The target is a MoaD/ThiS family protein from Xylanibacillus composti.

Target sequence: MKVMFSANGKLREALKGDVELYIEASSCSLHDAIRLVGEQLQPGQRDLLLDEDQHTVHQHILLAVNDEMVTEDEWLRDGDRISVLMPMAGG

Starting antibody Fv, numbered sequentially along each chain: VH: EVQLVESGGGLVQPGGSLRLSCAASGFDDEQPRMSWVRQAPGKGLEWVATINIIKPKAYYLDSVKGRFTISRDSSKNTLYLQMNSLRAEDTAVYYCAPSYFLLLDYWGQGTLVTVSS VL: DIQMTQSPSSLSASVGDRVTITCKASQNIIGVLAWYQQKPGKAPKTLIYLAMNLNTGVPSRFSGSGSGTDFTLTISSLQPEDFATYFCLQYFIRVLTFGQGTKVEIK

Co-folded model of the target and the binder:
């Protein structure tokens, strides 16, 4: 399956724009897709997205799939667009 | 350049019908959500309806449910609002508003609907 | 549904004044709030998104603050082109709601 990953702020700069993810599965969780994106980041940049202590996305980060707010447990399908919105003030 | 052109407004009697159109062009990416927002003369903004075109699902203001239908023709990149059983309180300028990162960031110039007996 | 209570409904101010407009949400929207400017006969224009972020091309005299339920739009030094009506919007849930608006008039 193919999904688009988009972010704002420093995470967008770290990813160098939008990211196309090719996943060899018919579906996956948003949590798993985000972890795959995290593997593409430099080690020092993963903390922008992932809380390593809890193995999850940081709680202050807003997640959307196809412009609807969701949690990490959301299931993805081919053609989905993931949006990650980071607070500008270091929230 | 992003352009949004609303059309289909006009004068109609209570109980009548109109179909509004919004032609969209100049977007780099497909817009997953598109909305209609209305403004009665001299009043504030009121959200009317949203369609998500990737996971086809429509959401409506309670007062228009069952009377209005939002839809999209992807071949023409055109958003529609079918308005039935129109009431005087539906009198407003109707704006087409695609979303970007959830936000209603682009707006057309609007089309006026007047419902008057 | 989420109610947005915007205040004041109108205000009179002079060029150079500091203007403050507030919105209160009936429940926690974290920071998923926008501010719009609308001039007569024109469509709304986005000023602020995600409570605190200036939209492209918006002058730095505009600022947004707040989180949770209480939000503020500030114009630090009012200019002639800033006489308009201002609206907040919560876009945290799919049922979108605007504040009632604040008309800023010349004194």
């Amino acid at each position: 399956m193919k999904v688009m990953f988009s972010a704002n702020g420093k995470l967008r700069e770290a990813l160098k724009g939008d990211v196309e993810l090719y996943i060899e599965a018919s579906s996956c969780s948003l949590h798993d897709a985000i972890r795959l994106v995290g593997e593409q980041l430099q080690p020092g940049q993963r903390d922008l997205l992932l809380d390593e202590d809890q193995h999850t996305v940081h709680q202050h980060i807003l997640l959307a799939v196809n412009d609807e707010m969701v949690t990490e447990d959301e299931w993805l399908r081919d053609g989905d667009r993931i949006s990650v919105l980071m607070p500008m003030a270091g929230g | 350049e992003v352009q949004l052109v609303e059309s289909g407004g006009g004068l109609v009697q209570p109980g009548g019908s109109l179909r509004l159109s919004c032609a969209a062009s100049g977007f780099d990416d497909e817009q997953p959500r598109m909305s209609w927002v209305r403004q009665a003369p001299g009043k504030g903004l009121e959200w009317v309806a949203t369609i998500n075109i990737i996971k086809p699902k429509a959401y409506y203001l309670d007062s228009v449910k069952g009377r209005f239908t939002i839809s999209r023709d992807s071949s023409k990149n055109t958003l529609y609002l079918q308005m039935n059983s129109l009431r005087a309180e539906d009198t407003a300028v109707y704006y087409c508003a695609p979303s970007y990162f959830l936000l209603l960031d682009y707006w057309g110039q609007g089309t006026l609907v007047t419902v008057s007996s | 549904d989420i109610q947005m209570t915007q205040s004041p409904s109108s205000l009179s101010a002079s060029v150079g004044d500091r203007v403050t407009i507030t919105c209160k949400a009936s429940q926690n929207i974290i920071g998923v709030l926008a501010w719009y400017q609308q001039k007569p006969g024109k469509a709304p224009k986005t000023l602020i998104y995600l409570a605190m972020n200036l939209n492209t091309g918006v002058p730095s005299r505009f600022s947004g603050s707040g989180s949770g339920t209480d939000f503020t739009l500030t114009i630090s030094s009012l200019q002639p082109e800033d006489f308009a009506t201002y609206f907040c919007l919560q876009y945290f849930i799919r049922v979108l709601t605007f504040g009632q608006g604040t008309k800023v008039e010349i004194k």

All the structures and changes in binding below come from computation, not from experiment.

## Round 1: light 30, 32 and 53

Light Ile30Val + Val32Tyr + Asn53Ser is expected to be a much weaker binder than the starting design. Originally, light Ile30 rests on target Leu62, light Val32 grazes the same residue, and light Asn53 lies against target Met88. The variant has no reliable placement on the target. Shortening two contacting side chains while enlarging a third may spoil the fit.

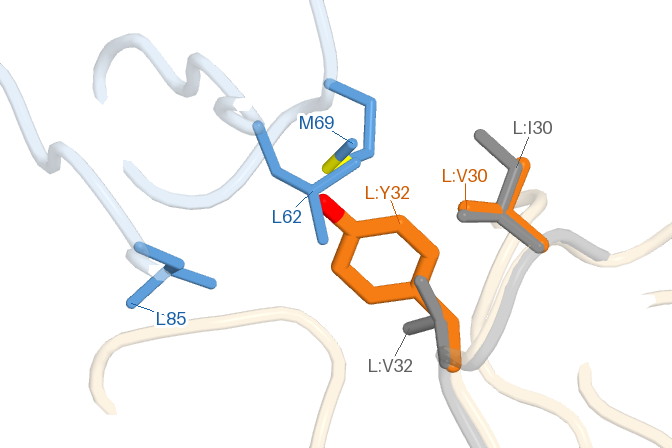
Light Val32Tyr and Ile30Val, overlaid on the earlier pose near target Leu62, Met69 and Leu85, with old side chains gray, new ones orange and target residues blue. These views use one predicted model apiece and draw its polar contacts as dashes; only those that persist from model to model count as bonds in the text.

## Round 2: heavy 32 and 52, light 32

Heavy Pro32His + Asn52Gln + light Val32Trp comes out behind in the prediction. Heavy Pro32 sits against target Asn66 and Asp67, and heavy Asn52 hydrogen-bonds to the backbone of Asn66. All three replacements are larger, so crowding is plausible, but the new complex is too uncertain to show it.

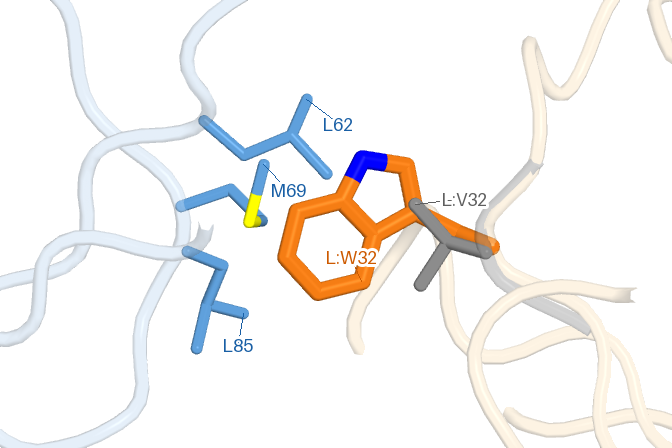
Light Val32Trp, overlaid on the earlier pose beside target Leu62, Met69 and Leu85.

## Round 3: heavy 29, 55 and 102

Heavy Asp29Tyr + Lys55Arg + Leu102Tyr is predicted to be very harmful. Removing heavy Asp29 should relieve repulsion from target Asp18, and arginine keeps the charge that pairs heavy Lys55 with target Glu74. Heavy Leu102, however, nestles among target Ala64, Asp67, Met69 and Leu85, where tyrosine may fit badly. No dependable pose emerges to test that idea.

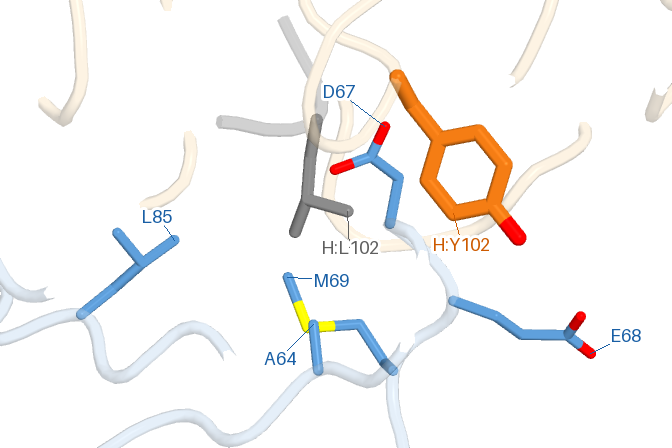
Heavy Leu102Tyr with target Ala64, Asp67, Glu68, Met69 and Leu85.

## Round 4: heavy 54 and 101, light 30

Heavy Ile54Val + Phe101Ile + light Ile30Tyr is a far poorer predicted binder. Heavy Ile54 leans on target Asn66 and Arg81, heavy Phe101 covers target Ser6, Ala7, Ser83 and Leu85, and light Ile30 meets target Leu62. Reshaping these packing residues together leaves the binding mode unresolved, with no single swap clearly responsible.

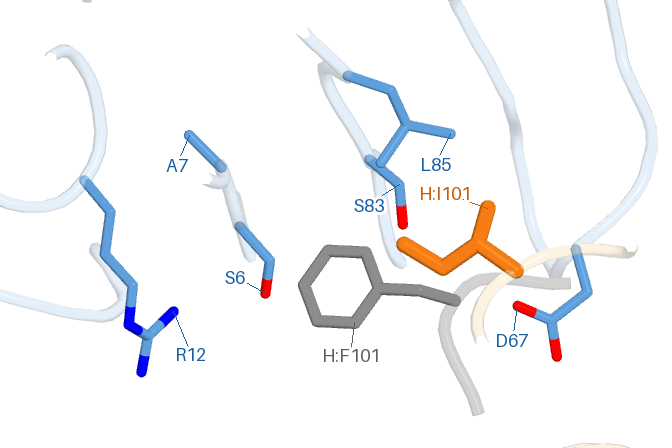
Heavy Phe101Ile with target Ser6, Ala7, Arg12, Asp67, Ser83 and Leu85.

## Round 5: heavy 52, light 50 and 53

The prediction puts heavy Asn52Ser + light Leu50Arg + Asn53Asp far behind, without a convincing pose. Serine may be too short for the bond from heavy 52 to target Asn66. The light swaps also bring charges toward greasy surface: Leu50 skims target Asn8, Leu62 and Leu85, while Asn53 touches target Met88.

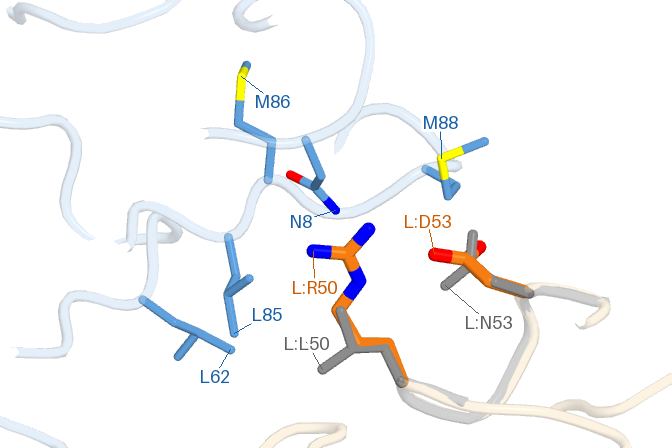
Light Leu50Arg and Asn53Asp, overlaid on the earlier pose near target Asn8, Leu62, Leu85, Met86 and Met88.

## Round 6: heavy 101

Heavy Phe101Tyr alone is predicted to be severely damaging. The only addition is a hydroxyl on the ring covering target Ser6, Ala7, Ser83 and Leu85, yet the antibody no longer finds a well-defined position. The hydroxyl may lack room, or be buried without a hydrogen-bond partner.

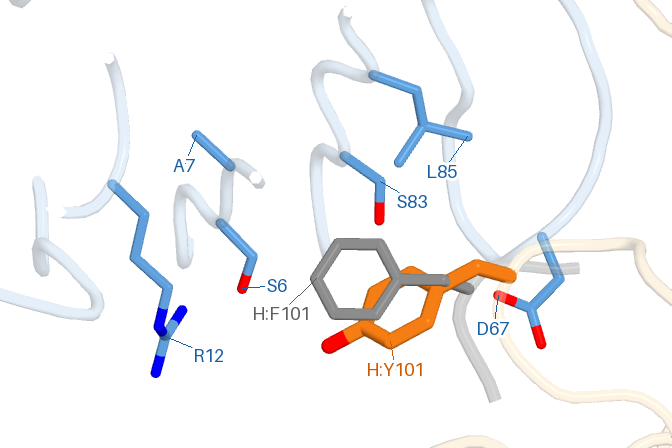
Heavy Phe101Tyr with target Ser6, Ala7, Arg12, Asp67, Ser83 and Leu85.

## Round 7: heavy 33, light 31 and 52

Heavy Arg33Lys + light Gly31Phe + Met52Ser is expected to be a stronger binder, and it replaces the start as the best design so far. Heavy Lys33 keeps arginine's packing and backbone hydrogen bond with target Asp67 and adds a salt bridge to it. Light 31, previously without a lasting contact, now spreads a ring across target Leu62, Leu85, Met86 and Pro87, a nonpolar patch well suited to phenylalanine. Light 52 trades packing on target Ala89 for a hydrogen bond to the Met88 backbone.

The pose also shifts, and heavy Phe101 and Leu102 roughly exchange patches. Phe101 moves onto target Ala64, Asp67 and Met69, with a backbone hydrogen bond to Asp67, while Leu102 takes over Ser6, Ala7 and Ser83. Heavy Pro32 leaves target Asn66 and Asp67, and heavy Lys55 loses its salt bridge to target Glu74. The credit belongs to the three swaps together.

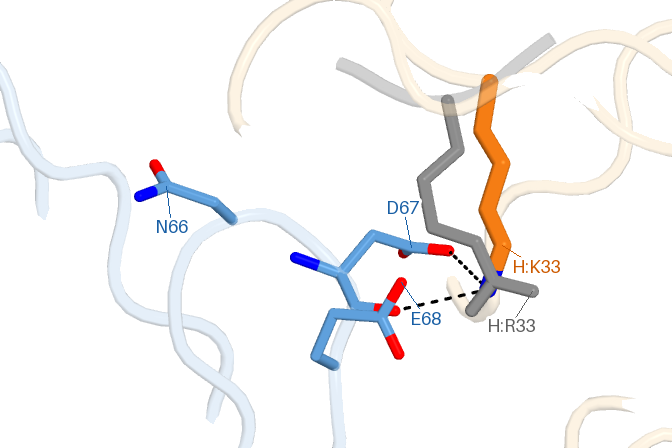
Heavy Arg33Lys with target Asn66, Asp67 and Glu68.

## Round 8: light 31

Light Phe31Pro is a much poorer predicted binder than the best design so far, and its placement is uncertain. Proline cannot match the ring's reach over target Leu62, Leu85, Met86 and Pro87. It also restricts the backbone, so both lost packing and an altered loop could contribute.

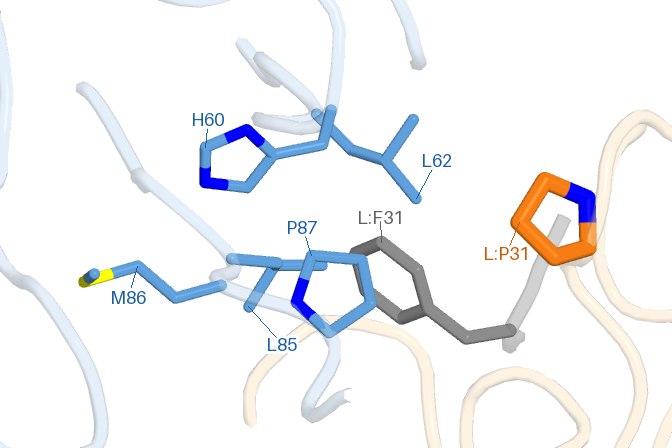
Light Phe31Pro with target His60, Leu62, Leu85, Met86 and Pro87.

## Round 9: heavy 101 and 102, light 92

Heavy Phe101Tyr + Leu102Phe + light Phe92His is predicted to be highly damaging, with no trustworthy pose. Heavy Phe101 and light Phe92 both press on target Met69, and both become more polar. Meanwhile, a bulkier ring replaces heavy Leu102 against target Ser6, Ala7, Asn8, Ser83 and Leu85. Tyrosine at heavy 101 again accompanies a loss, though here it is not isolated.

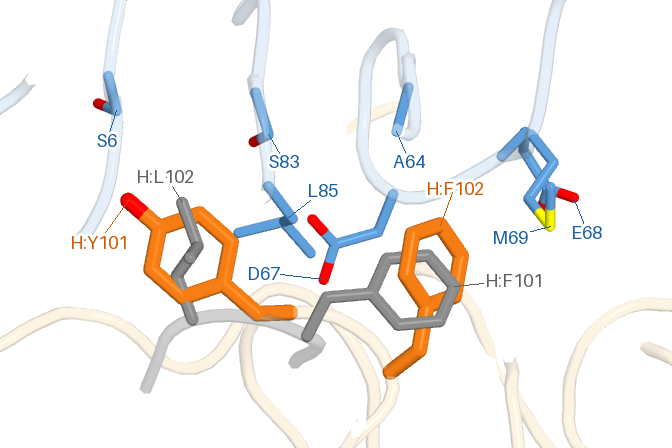
Heavy Phe101Tyr and Leu102Phe with target Ser6, Ala64, Asp67, Glu68, Met69, Ser83 and Leu85.

## Round 10: heavy 59, light 31 and 52

Heavy Tyr59Phe + light Phe31Leu + Ser52Gly is expected to be a much weaker binder. Heavy 59 loses its hydroxyl while lying just within reach of target Glu68, light 31 loses its ring, and light 52, which bonds to the target Met88 backbone, loses its side chain. The variant cannot be placed reliably, perhaps because several holds loosen at once.

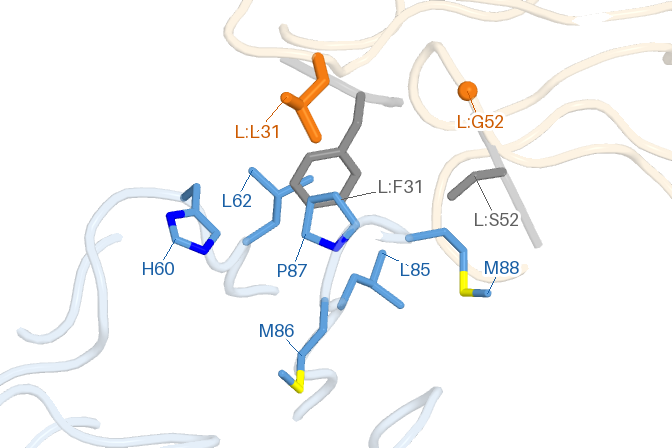
Light Phe31Leu and Ser52Gly with target His60, Leu62, Leu85, Met86, Pro87 and Met88.

## Round 11: heavy 33

Heavy Lys33Pro comes out far behind in the prediction. Lysine packs against target Asp67, bonds to its backbone and pairs with its charge. Proline has neither a charge nor a hydrogen-bond donor, which probably explains why no clear pose remains.

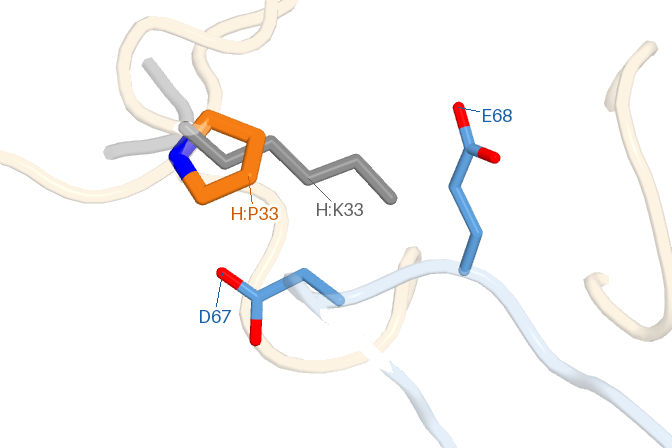
Heavy Lys33Pro with target Asp67 and Glu68.

## Round 12: heavy 32, light 31 and 50

Heavy Pro32Lys + light Phe31Met + Leu50Ile is predicted to be very harmful, leaving the arrangement of the complex in doubt. Heavy Pro32 brushes target Arg81, which could repel a lysine. Light 31 exchanges its flat ring for a flexible chain, and isoleucine changes the shape that light Leu50 presents to target Asn8 and Leu85. Staying hydrophobic may not be enough on this patch.

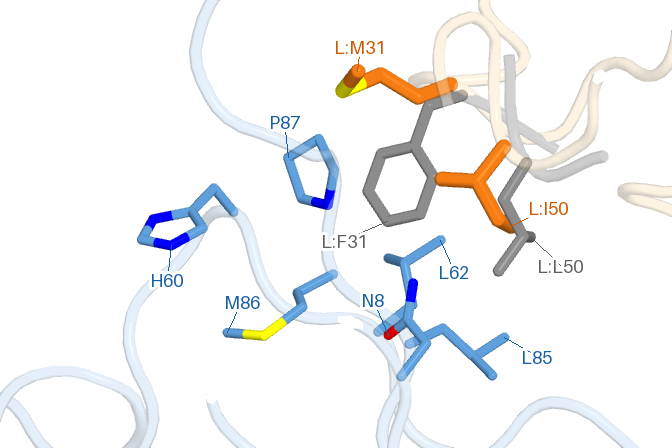
Light Phe31Met and Leu50Ile, overlaid on the earlier pose near target Asn8, His60, Leu62, Leu85, Met86 and Pro87.

## Round 13: heavy 30, 32 and 100

Heavy Glu30Gln + Pro32Gly + Tyr100Pro is a far poorer predicted binder, with no settled pose. Heavy Glu30 and Pro32 only graze target Arg81, whereas heavy Tyr100 lies against target Asp67. Proline at heavy 100 could distort the loop carrying Phe101 and Leu102, although the swaps are not separated.

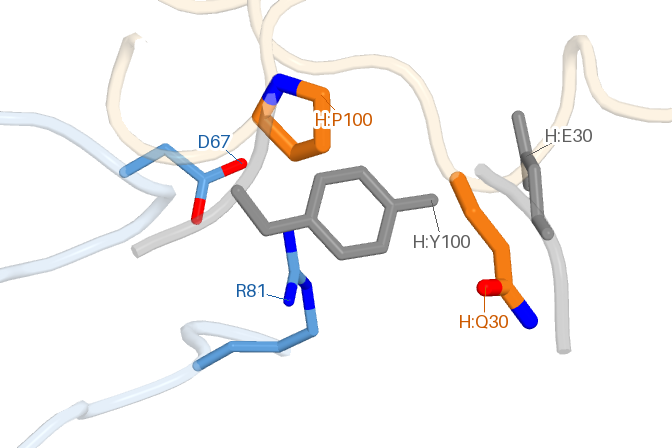
Heavy Glu30Gln and Tyr100Pro with target Asp67 and Arg81.

## Round 14: heavy 33

Heavy Lys33Asn is predicted to be severely damaging. Asparagine can donate hydrogen bonds, but it is short and neutral, so it cannot replace the salt bridge to target Asp67. As with proline, the pose becomes unreliable, suggesting that this position needs length, positive charge or both.

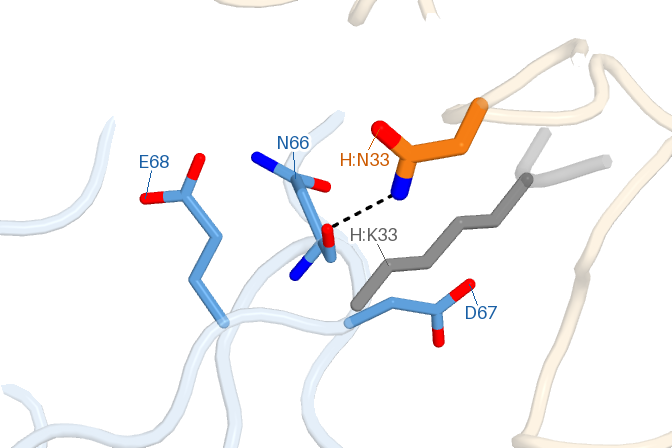
Heavy Lys33Asn with target Asn66, Asp67 and Glu68.

## Round 15: heavy 100

Heavy Tyr100Ser is predicted to be advantageous and is carried forward in the best design so far. Where tyrosine packs against target Asp67, serine hydrogen-bonds to it. A small donor seems to suit this acidic residue better than a large ring. Elsewhere, heavy Pro32 regains contact with Asp67 and heavy Asp29 forms a salt bridge with target Arg81, while heavy Ile54 slips off Arg81.

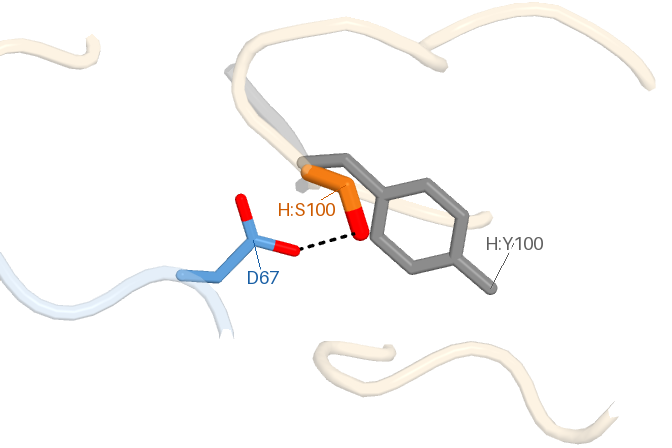
Heavy Tyr100Ser with target Asp67.

## Round 16: heavy 32, light 53 and 93

Heavy Pro32Gly + light Asn53Thr + Ile93Ser comes out ahead in the prediction, and all three swaps are kept. Heavy 32 now only brushes target Asp67, light Thr53 preserves the hydrogen bond asparagine makes to target Asn8 in this pose, and light 93 has no persistent contact before or after.

These local contacts do not explain the gain, which may be indirect. Heavy Lys33 adds a hydrogen bond from its own backbone to target Asp67 and a salt bridge to target Glu68, and heavy Tyr59 now hydrogen-bonds to Glu68. Pro32Gly also appears in round 13, so a losing combination need not rule out each of its swaps.

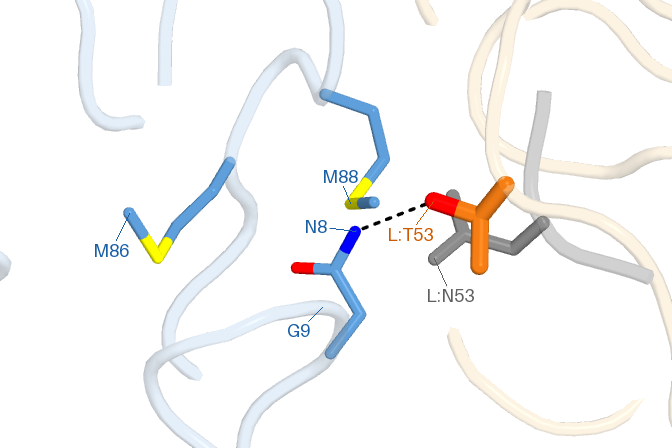
Light Asn53Thr with target Asn8, Gly9, Met86 and Met88.

## What the predictions favor

The best design overall comes from round 16 and carries heavy Pro32Gly + Arg33Lys + Tyr100Ser and light Gly31Phe + Met52Ser + Asn53Thr + Ile93Ser. It is expected to be a much stronger binder than the start, though its modelled interface is only moderately certain.

Final sequences: VH: EVQLVESGGGLVQPGGSLRLSCAASGFDDEQGKMSWVRQAPGKGLEWVATINIIKPKAYYLDSVKGRFTISRDSSKNTLYLQMNSLRAEDTAVYYCAPSSFLLLDYWGQGTLVTVSS VL: DIQMTQSPSSLSASVGDRVTITCKASQNIIFVLAWYQQKPGKAPKTLIYLASTLNTGVPSRFSGSGSGTDFTLTISSLQPEDFATYFCLQYFSRVLTFGQGTKVEIK

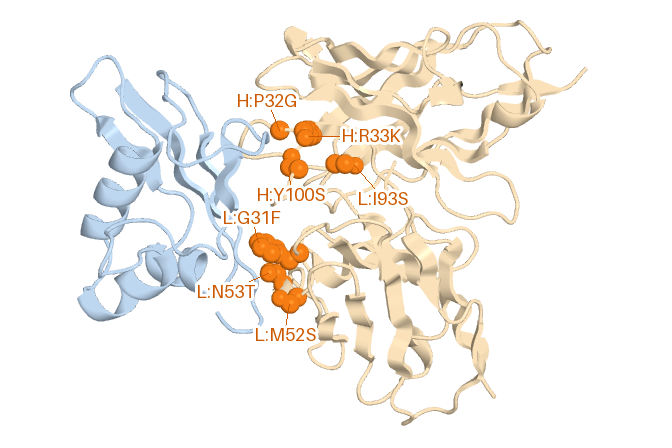
The whole final complex, with the target pale blue, the binder pale orange and side chains that differ from the start as orange spheres.

At the target's Asn66, Asp67 and Glu68 loop, the predictions favor positive charge and hydrogen-bond donors. That means a long, basic side chain at heavy 33 and a small hydroxyl at heavy 100, supported by heavy Asn52, heavy Tyr59 and light Arg94.

On the nonpolar surface around target Leu62, Ala64, Met69 and Leu85, they favor closely fitting hydrophobic side chains. Phenylalanine at heavy 101 and light 31 has the clearest support, with heavy Leu102 and light Ile30, Leu50 and Phe92 completing the cover. At the edge, small polar residues at light 52 and 53 bond to the target Met88 backbone and Asn8.

The clearest things to avoid are proline or asparagine at heavy 33, proline at light 31, and tyrosine at heavy 101. Bulkier rings at heavy 102 or light 32, and new charges at light 50 and 53, also fare poorly in the predictions, but they appear only in combinations, so those warnings are less certain.